Q: What is the target, and where does the binder sit?

A: It is a CheX-like chemotaxis phosphatase domain protein from Candidatus Koribacter versatilis. The binder, a nanobody, sits against helices and adjoining loops. All structures and binding outcomes here are computed predictions, not measurements.

Q: The target sequence is MLSVEEMIVAIRQEDLIAMNEQMWAAMLGIPLASTEFGGAVIHGQGYIGACVQLVGAWEGAVRLDCSTGLAQLAARRFLAKTPEDLTIDDLRDTVGELTNMVAGSVKALVAQPTHVSLPSVADGADYDLTVRGGRVLLQCPFEWEGNSMLVSLLERDPEADPLRNCTPFRVQ

The starting nanobody, numbered sequentially along its chain, is DVQLQESGGGLVQAGGSLRLSCAASGSTSSIRAMGWWRQAPGKEREFVARIIRPSIILLADSVKGRFTISIDSAENTLALQMNRLKPEDTAVYYCFAYAGRLYWGQGTQVTVSS

Folding the sequences together gives this model.
């Protein structure tokens, strides 16, 4: 039986970066680039955020916070739709599915059995990127043509309600 | 793991056609998307086309109307039909598959002479 410390996810920042770069290249044809500046989602900008829980022997969450412009581009590419045909639900569904794919890749690297929840997705402006009920393990900021995305990997805080890791938050 | 084998490259005159094929083997049930990137000498890789099963197709603007992508799901064989080829289509064409990570073929040379 592994100790608690041996059950800690050994995912490195370079792994999370590669997961997203490969996914965006393959699914969207976008050579997404990681960045070191700013790290955090710009507060007050329109964003679509999705969160997927990993539940089981190891517990955590993957969050993807994507500027509205990048979410629109992603949805057009993922669904092969024109801008005229694109709906807000297409954006939500796309960001949710992208987050689900990252969570699946994270699950594949976790040494312990875990299950991926359904995505929780929210949109809007002026939302607070404060993560509740979890400890941030990794954050990977990305930029593409003036748009931004932040991918966060969280571990469940032993002192917190397990369901708080994926509380949807509004982008206002 | 997924293995990819490309075929069908070669030399063709401008205005001509070629058909590339890519056969997938290994853990093929996990494949979410297959497609093509290309790299011309001295240039960065360029996205060409991708299909998400069963039939969601994305083409680069530079090839729309000239290239067609298809997949035989029973055989896991990807095809790229390239029509009205131009010298700027000259490149090594790489098949890719996405199955939780990205897998690449070895590439096949396409040369379009003027």
């Amino acid at each position: 039986m592994l100790s608690v410390e041996e059950m800690i996810v050994a995912i490195r920042q370079e792994d999370l970066i590669a997961m997203n770069e490969q996914m965006w290249a393959a699914m969207l044809g976008i050579p997404l680039a990681s960045t070191e500046f700013g790290g955090a989602v710009i507060h007050g900008q329109g964003y679509i955020g999705a969160c997927v829980q990993l539940v089981g022997a190891w517990e955590g969450a993957v969050r993807l916070d994507c500027s509205t412009g990048l979410a629109q581009l992603a949805a057009r590419r993922f669904l092969a739709k024109t801008p005229e045909d694109l709906t807000i639900d297409d954006l939500r569904d796309t960001v949710g599915e992208l987050t689900n794919m990252v969570a699946g890749s994270v699950k594949a690297l976790v040494a312990q059995p875990t299950h991926v929840s359904l995505p929780s997705v929210a949109d809007g402006a002026d939302y607070d990127l404060t993560v509740r009920g979890g400890r941030v393990l990794l954050q990977c900021p990305f930029e593409w043509e003036g748009n931004s995305m932040l991918v966060s990997l969280l571990e469940r805080d032993p002192e917190a309600d397990p369901l708080r890791n994926c509380t949807p938050f509004r982008v206002q | 793991d997924v293995q990819l084998q490309e075929s069908g490259g070669g030399l063709v005159q401008a205005g001509g056609s070629l058909r590339l094929s890519c056969a997938a083997s290994g853990s093929t049930s996990s494949i979410r998307a297959m497609g093509w990137w290309r790299q011309a000498p001295g240039k960065e890789r360029e996205f060409v086309a991708r299909i998400i099963r069963p039939s969601i197709i994305l083409l680069a603007d530079s090839v729309k109307g000239r290239f067609t992508i298809s997949i035989d799901s029973a055989e896991n064989t990807l095809a790229l039909q390239m029509n009205r080829l131009k010298p700027e289509d000259t490149a090594v064409y790489y098949c890719f598959a996405y199955a939780g990570r990205l897998y690449w073929g070895q590439g096949t040379q396409v040369t379009v002479s003027s």

One variant changes binder arginine 32 to glutamate in CDR1, where it forms a salt bridge with target Glu97. Is it predicted to improve on the parent, the best design so far?

A: No, it's a lateral change, so the parent stays. Glu32 loses the bridge and only grazes target Met101, suggesting that the charge pair contributes little.

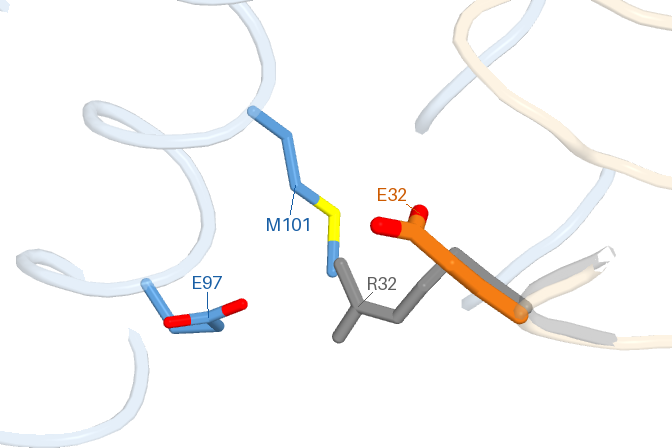
Arginine 32 to glutamate near target Glu97 and Met101, with the old side chain gray, the new orange and target residues blue. Dashes in these pictures mark polar contacts in a single prediction; the discussion ignores those that don't recur across predictions.

Q: In CDR3, Tyr98 rests against target Met23, Ala26, Met27 and Met101. Is the target predicted to be bound less tightly after changing tyrosine 98 to asparagine?

A: Yes, far less tightly, with no reliable binding arrangement. A small polar amide probably cannot replace a broad ring among those greasy methionines.

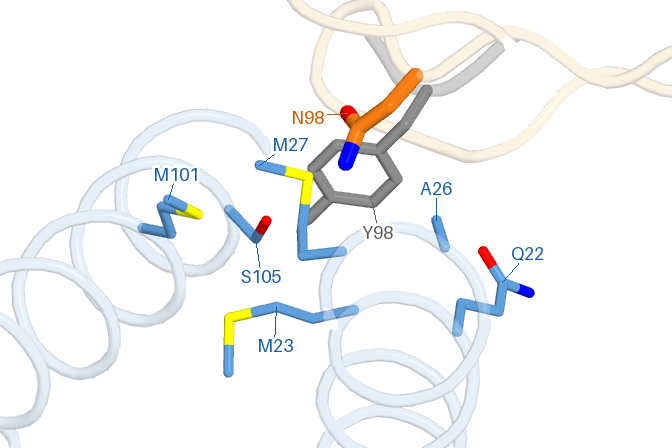
Tyrosine 98 to asparagine, overlaid on the parent's pose, near target Met23, Met27 and Met101.

Q: Take leucine 58 to methionine, tyrosine 98 to glutamate, glycine 100 to serine and leucine 102 to valine. Besides Tyr98's patch, the originals touch target Leu28, Arg77, Ser105, Gln22 and Ala26. Is this variant expected to bind less well?

A: Yes, much less well, and its placement is uncertain. Putting a charge among the methionines is a plausible cause, though no mutation is isolated.

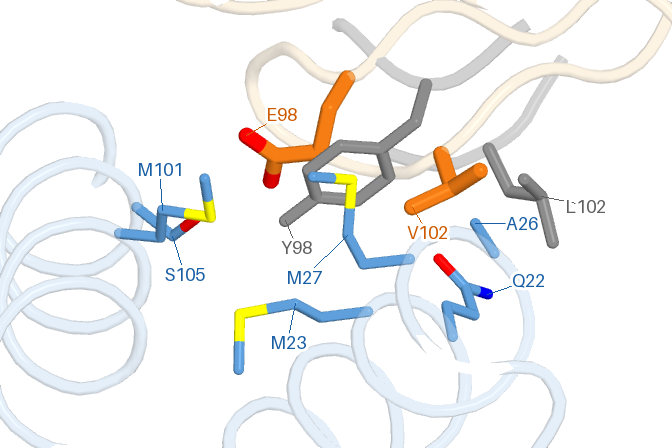
Tyrosine 98 to glutamate and leucine 102 to valine near target Gln22, Ala26 and Met27.

Q: What about isoleucine 52 to glutamate, leucine 58 to tyrosine, phenylalanine 96 to glutamine and arginine 101 to phenylalanine? Ile52 meets target Met27 and Phe78, Leu58 meets Leu28 and Arg77, Phe96 meets Ala26, and Arg101 has no lasting partner. Would switching help?

A: No, a large setback is predicted, without a dependable pose. Making positions 52 and 96 polar may spoil their hydrophobic contacts.

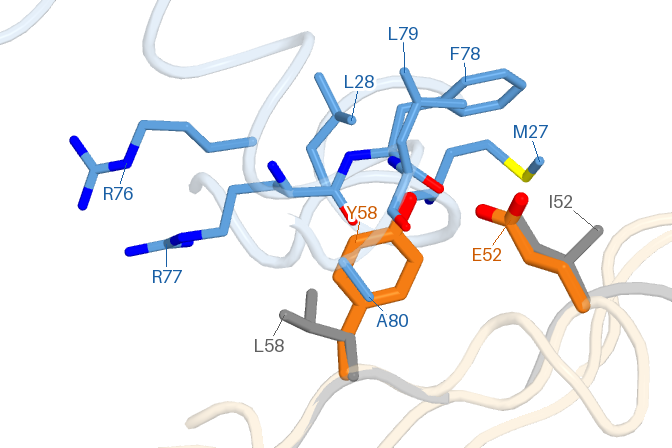
Leucine 58 to tyrosine and isoleucine 52 to glutamate, overlaid on the parent's pose, near target Leu28, Arg77 and Phe78.

Q: In CDR2, Arg50 hydrogen-bonds to the target backbone at Met27 and Arg77. Does binding loosen with arginine 50 to asparagine, plus leucine 58 to isoleucine, phenylalanine 96 to leucine and tyrosine 98 to isoleucine on the hydrophobic face?

A: Yes, predicted binding is far looser, and no clear pose emerges. Asparagine is probably too short for those bonds, but the lost aromatic rings could matter too.

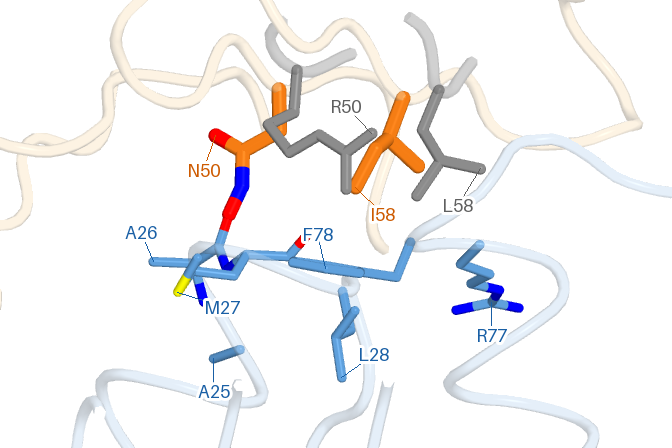
Arginine 50 to asparagine and leucine 58 to isoleucine near target Met27, Leu28 and Arg77.

Q: Another variant changes alanine 33 to proline, arginine 50 to isoleucine, leucine 58 to valine and tyrosine 98 to arginine. The originals all touch target Met27 or Leu28. Would it bind less well?

A: Yes, far less well in the prediction, with no trustworthy placement. Isoleucine's side chain cannot donate hydrogen bonds, and Arg98 brings charge to a nonpolar patch; either might suffice.

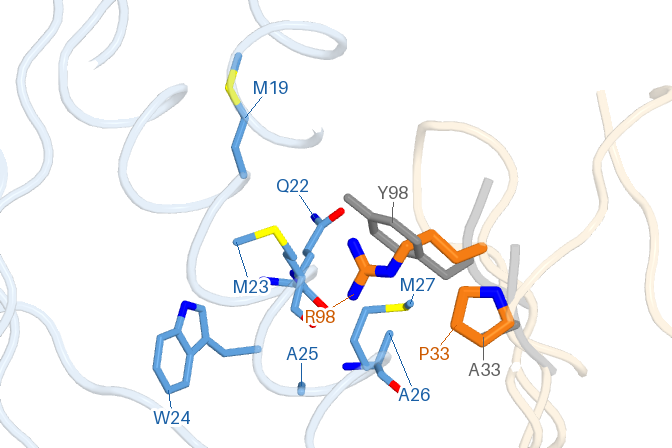
Tyrosine 98 to arginine and alanine 33 to proline, overlaid on the parent's pose, near target Met23, Ala26 and Met27.

Q: Consider arginine 32 to asparagine, arginine 50 to asparagine and isoleucine 52 to leucine, at the contacts with target Glu97, Met27, Arg77 and Phe78. Would that improve our hit?

A: No, it's a large predicted setback, and the pose is unresolved. Tyr98 is intact and the salt bridge seemed dispensable, so suspicion falls on losing Arg50.

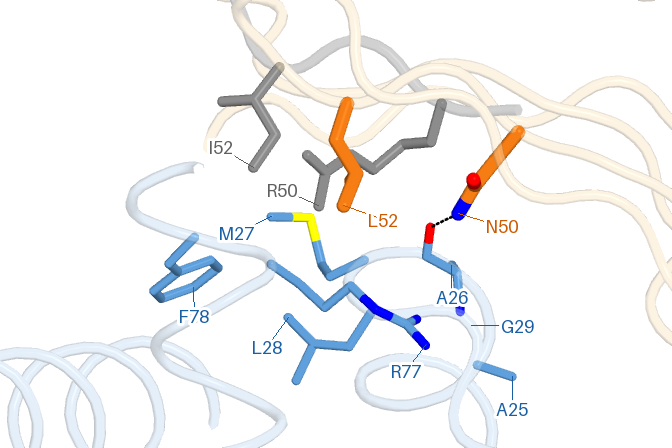
Arginine 50 to asparagine and isoleucine 52 to leucine near target Met27, Arg77 and Phe78.

Q: The backbone of Gly100 in CDR3 hydrogen-bonds to target Ser105. Is the target held less tightly after changing glycine 100 to alanine?

A: No, more tightly by prediction, and this becomes the parent. The bond persists, while binder Trp37 gains contact with target Gly29, and Tyr98 with Gln22. Alanine may steady the loop by restricting its backbone.

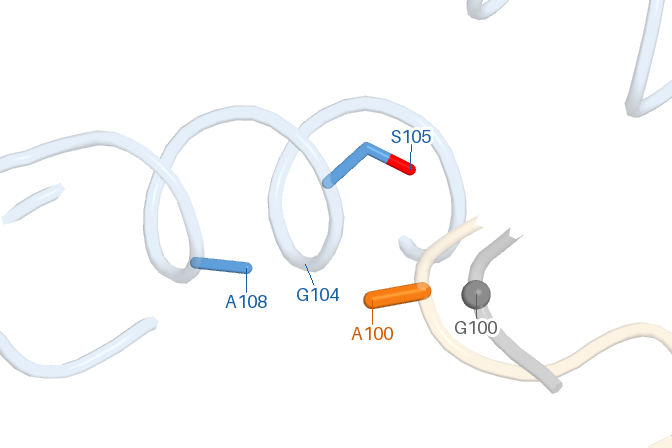
Glycine 100 to alanine near target Gly104, Ser105 and Ala108.

Q: Now take alanine 33 to glycine, isoleucine 52 to leucine and tyrosine 98 to tryptophan, all at residues touching target Met27. Would this variant bind less well?

A: No, it is predicted to bind better, and all three carry forward. Trp98 covers target Gln22, Met23, Met27 and Met101, Leu52 leans on Phe78, and Gly33 only brushes Met27. The larger ring plausibly suits the flexible methionines, although the credit cannot be divided.

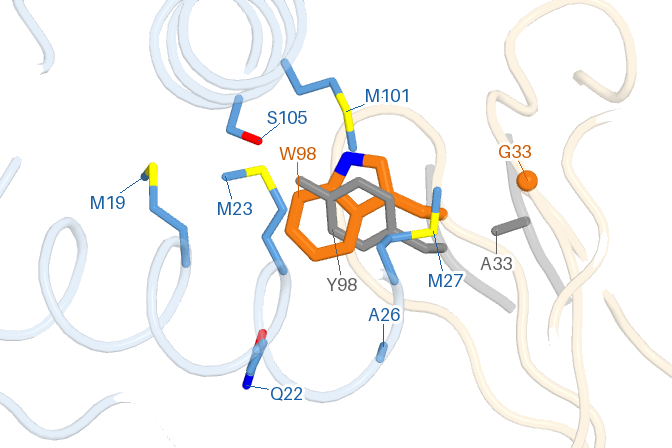
Tyrosine 98 to tryptophan and alanine 33 to glycine near target Met23, Met27 and Met101.

Q: What of arginine 32 to valine, proline 54 to asparagine and isoleucine 57 to proline? Arg32 pairs with target Glu97, Pro54 has no stable contact, and Ile57 skims Ala80. Is this an improvement?

A: No, a large setback is predicted. Val32 settles against target Met101, and binder Arg50 loses some contact with Phe78. The contacts explain little; a new proline might distort CDR2.

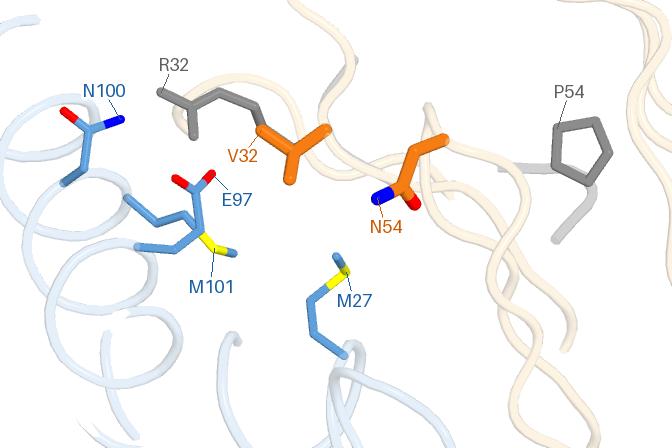
Arginine 32 to valine and proline 54 to asparagine near target Glu97 and Met101.

Q: Suppose arginine 32 to valine and proline 54 to asparagine come instead with serine 55 to glycine and leucine 58 to tryptophan. Ser55 has no regular partner, while Leu58 touches target Leu28 and Arg77. Does binding weaken?

A: No, predicted binding tightens, making this the parent. Val32 meets target Met101, and Trp58 spans Leu28, Gly29 and Arg77. In the binder framework, Phe47 leaves target Gly29 and Trp37 hydrogen-bonds to the Ala26 backbone. Wider coverage by Trp58 may help, though it isn't isolated, and Pro57 now looks the likelier culprit in the previous variant.

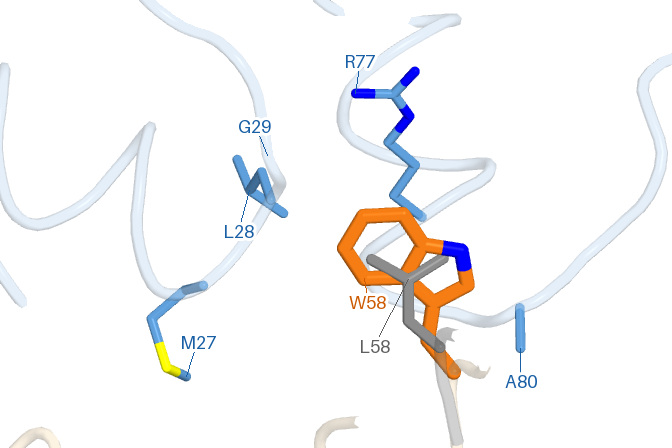
Leucine 58 to tryptophan near target Leu28, Gly29 and Arg77.

Q: Would changing tryptophan 58 to aspartate, at that contact with target Leu28, Gly29 and Arg77, make it bind less well?

A: Yes, far less well by prediction, with no convincing pose. Despite the nearby arginine, this spot seems to need nonpolar surface more than an opposite charge.

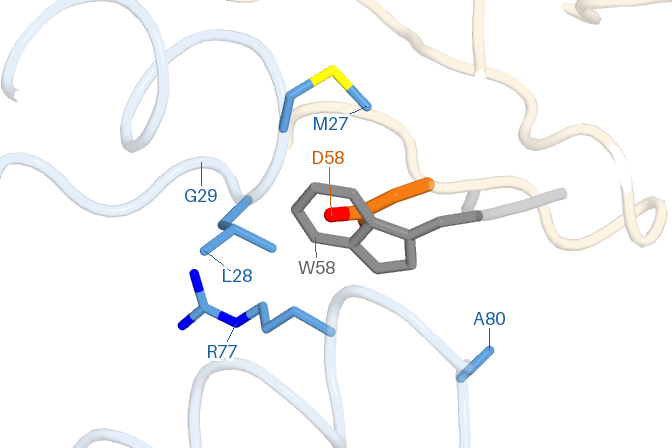
Tryptophan 58 to aspartate near target Leu28, Gly29 and Arg77.

Q: Take valine 32 to leucine, isoleucine 57 to threonine, tryptophan 58 to leucine and alanine 100 to glycine, facing target Met101, Ala80, Leu28 and Ser105 respectively. Would that swap help?

A: No, it's a large predicted setback. Leu32 only grazes the target methionines, Leu58 misses Gly29, and binder Trp37 and Arg50 lose hydrogen bonds to the target backbone at Ala26 and Phe78. Undoing the earlier changes at 58 and 100 probably contributes.

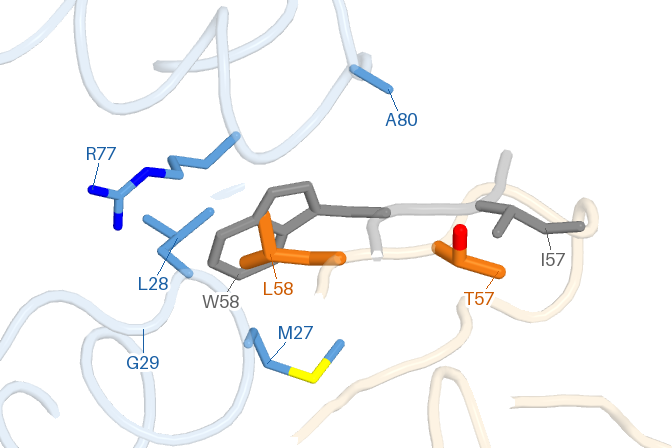
Tryptophan 58 to leucine and isoleucine 57 to threonine near target Leu28, Gly29, Arg77 and Ala80.

Q: In CDR2, Leu52 touches target Phe78, Ile56 touches Leu79, and Trp58 covers Leu28 to Gly29 and Arg77. Is the grip looser after leucine 52 to serine, isoleucine 56 to arginine and tryptophan 58 to proline?

A: Yes, much looser in the prediction, and the nanobody sits differently. Ser52 hydrogen-bonds to target Glu97, Arg56 forms salt bridges with Asp90 and Asp93, and Pro58 meets Leu79. These polar gains apparently cannot replace the hydrophobic fit.

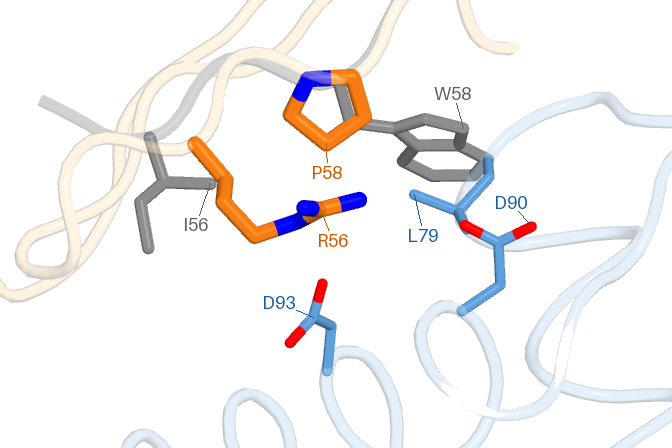
Tryptophan 58 to proline and isoleucine 56 to arginine, with the parent overlaid on the new pose, near target Leu79, Asp90 and Asp93.

Q: How about valine 32 to tryptophan, leucine 52 to isoleucine, isoleucine 56 to leucine and tryptophan 98 to glycine? The originals cover the target's methionines, Phe78 and Leu79. Would it bind less well?

A: Yes, it is predicted to bind far less well, with no settled position. Removing the ring at 98 likely leaves a gap that Trp32 cannot fill, though the other mutations may contribute.

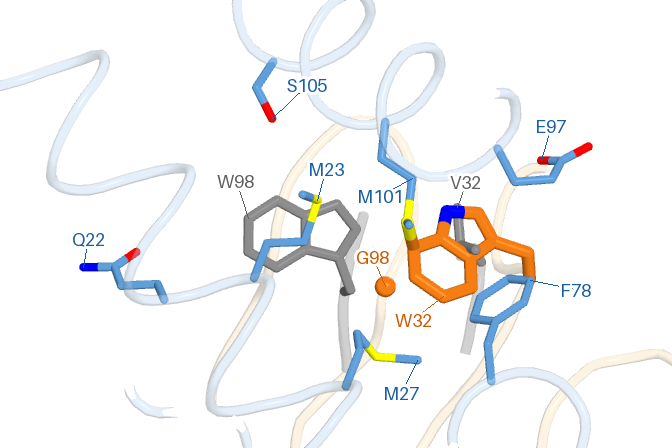
Valine 32 to tryptophan and tryptophan 98 to glycine near target Met23, Met27 and Met101.

Q: Ala100 bonds through its backbone to target Ser105. Would alanine 100 to leucine improve on the parent?

A: No, the predicted change is lateral, so alanine stays. Leu100 keeps the bond and reaches target Gly104 and Ala108. Both residues restrict the backbone more than glycine, which may matter more than extra bulk.

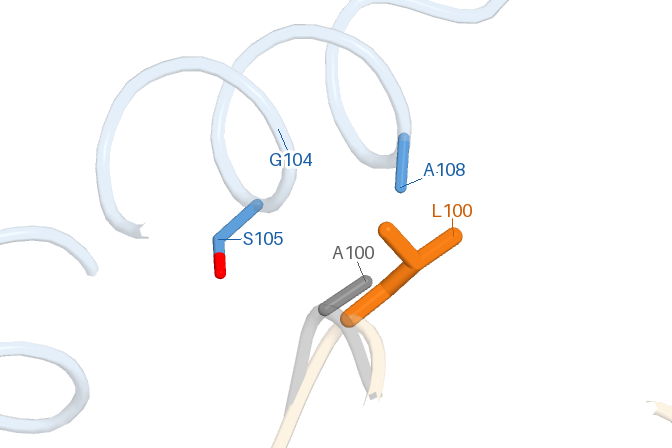
Alanine 100 to leucine near target Gly104, Ser105 and Ala108.

Q: Arg50 hydrogen-bonds to the target backbone at Met27, Arg77 and Phe78. Is the target bound less tightly after changing arginine 50 to lysine?

A: Yes, far less tightly by prediction, and no credible pose remains. Lysine keeps the charge, so arginine's flat guanidinium group, able to bridge several backbone carbonyls, is probably what counts.

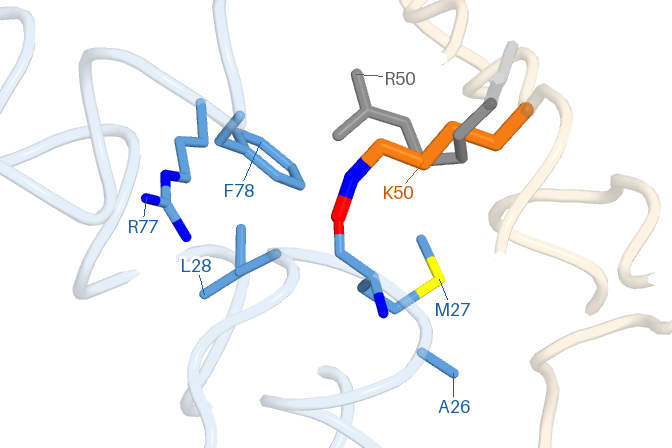
Arginine 50 to lysine near target Met27, Arg77 and Phe78.

Q: Which design is best overall?

A: The parent with Val32, Gly33, Leu52, Asn54, Gly55, Trp58, Trp98 and Ala100. It is predicted to bind far better than the start, with a confidently modelled interface.

Its sequence is DVQLQESGGGLVQAGGSLRLSCAASGSTSSIVGMGWWRQAPGKEREFVARILRNGIIWLADSVKGRFTISIDSAENTLALQMNRLKPEDTAVYYCFAWAARLYWGQGTQVTVSS

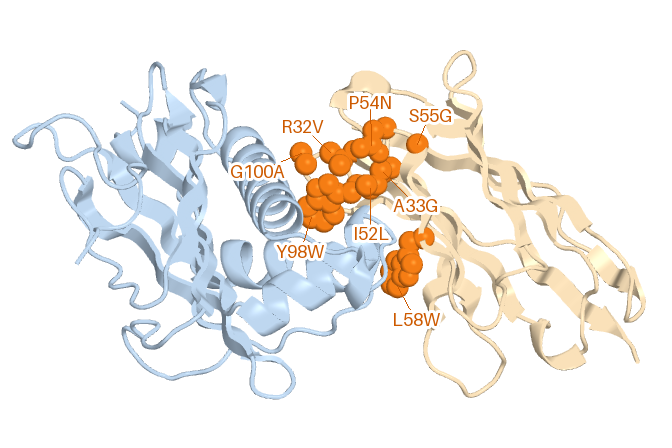
The final complex, with the target pale blue, the binder pale orange and side chains differing from the start as orange spheres.

Q: What does this target want from a binder?

A: The predictions favor a broad hydrophobic face around Arg50, which bonds to the target backbone. They favor a large aromatic at binder position 98 against the target's methionines, and tryptophan at 58 over Leu28, Gly29 and Arg77. Aliphatic residues at binder positions 52 and 56 cover target Phe78 and Leu79, while binder Trp37, Phe96 and Leu102 surround target Ala26. Position 100 prefers alanine or leucine to glycine, and position 32 needs no salt bridge. The predictions disfavor replacing Arg50, even with lysine, putting small polar or charged residues at 58 or 98, and, less certainly, introducing proline at 57 or 58.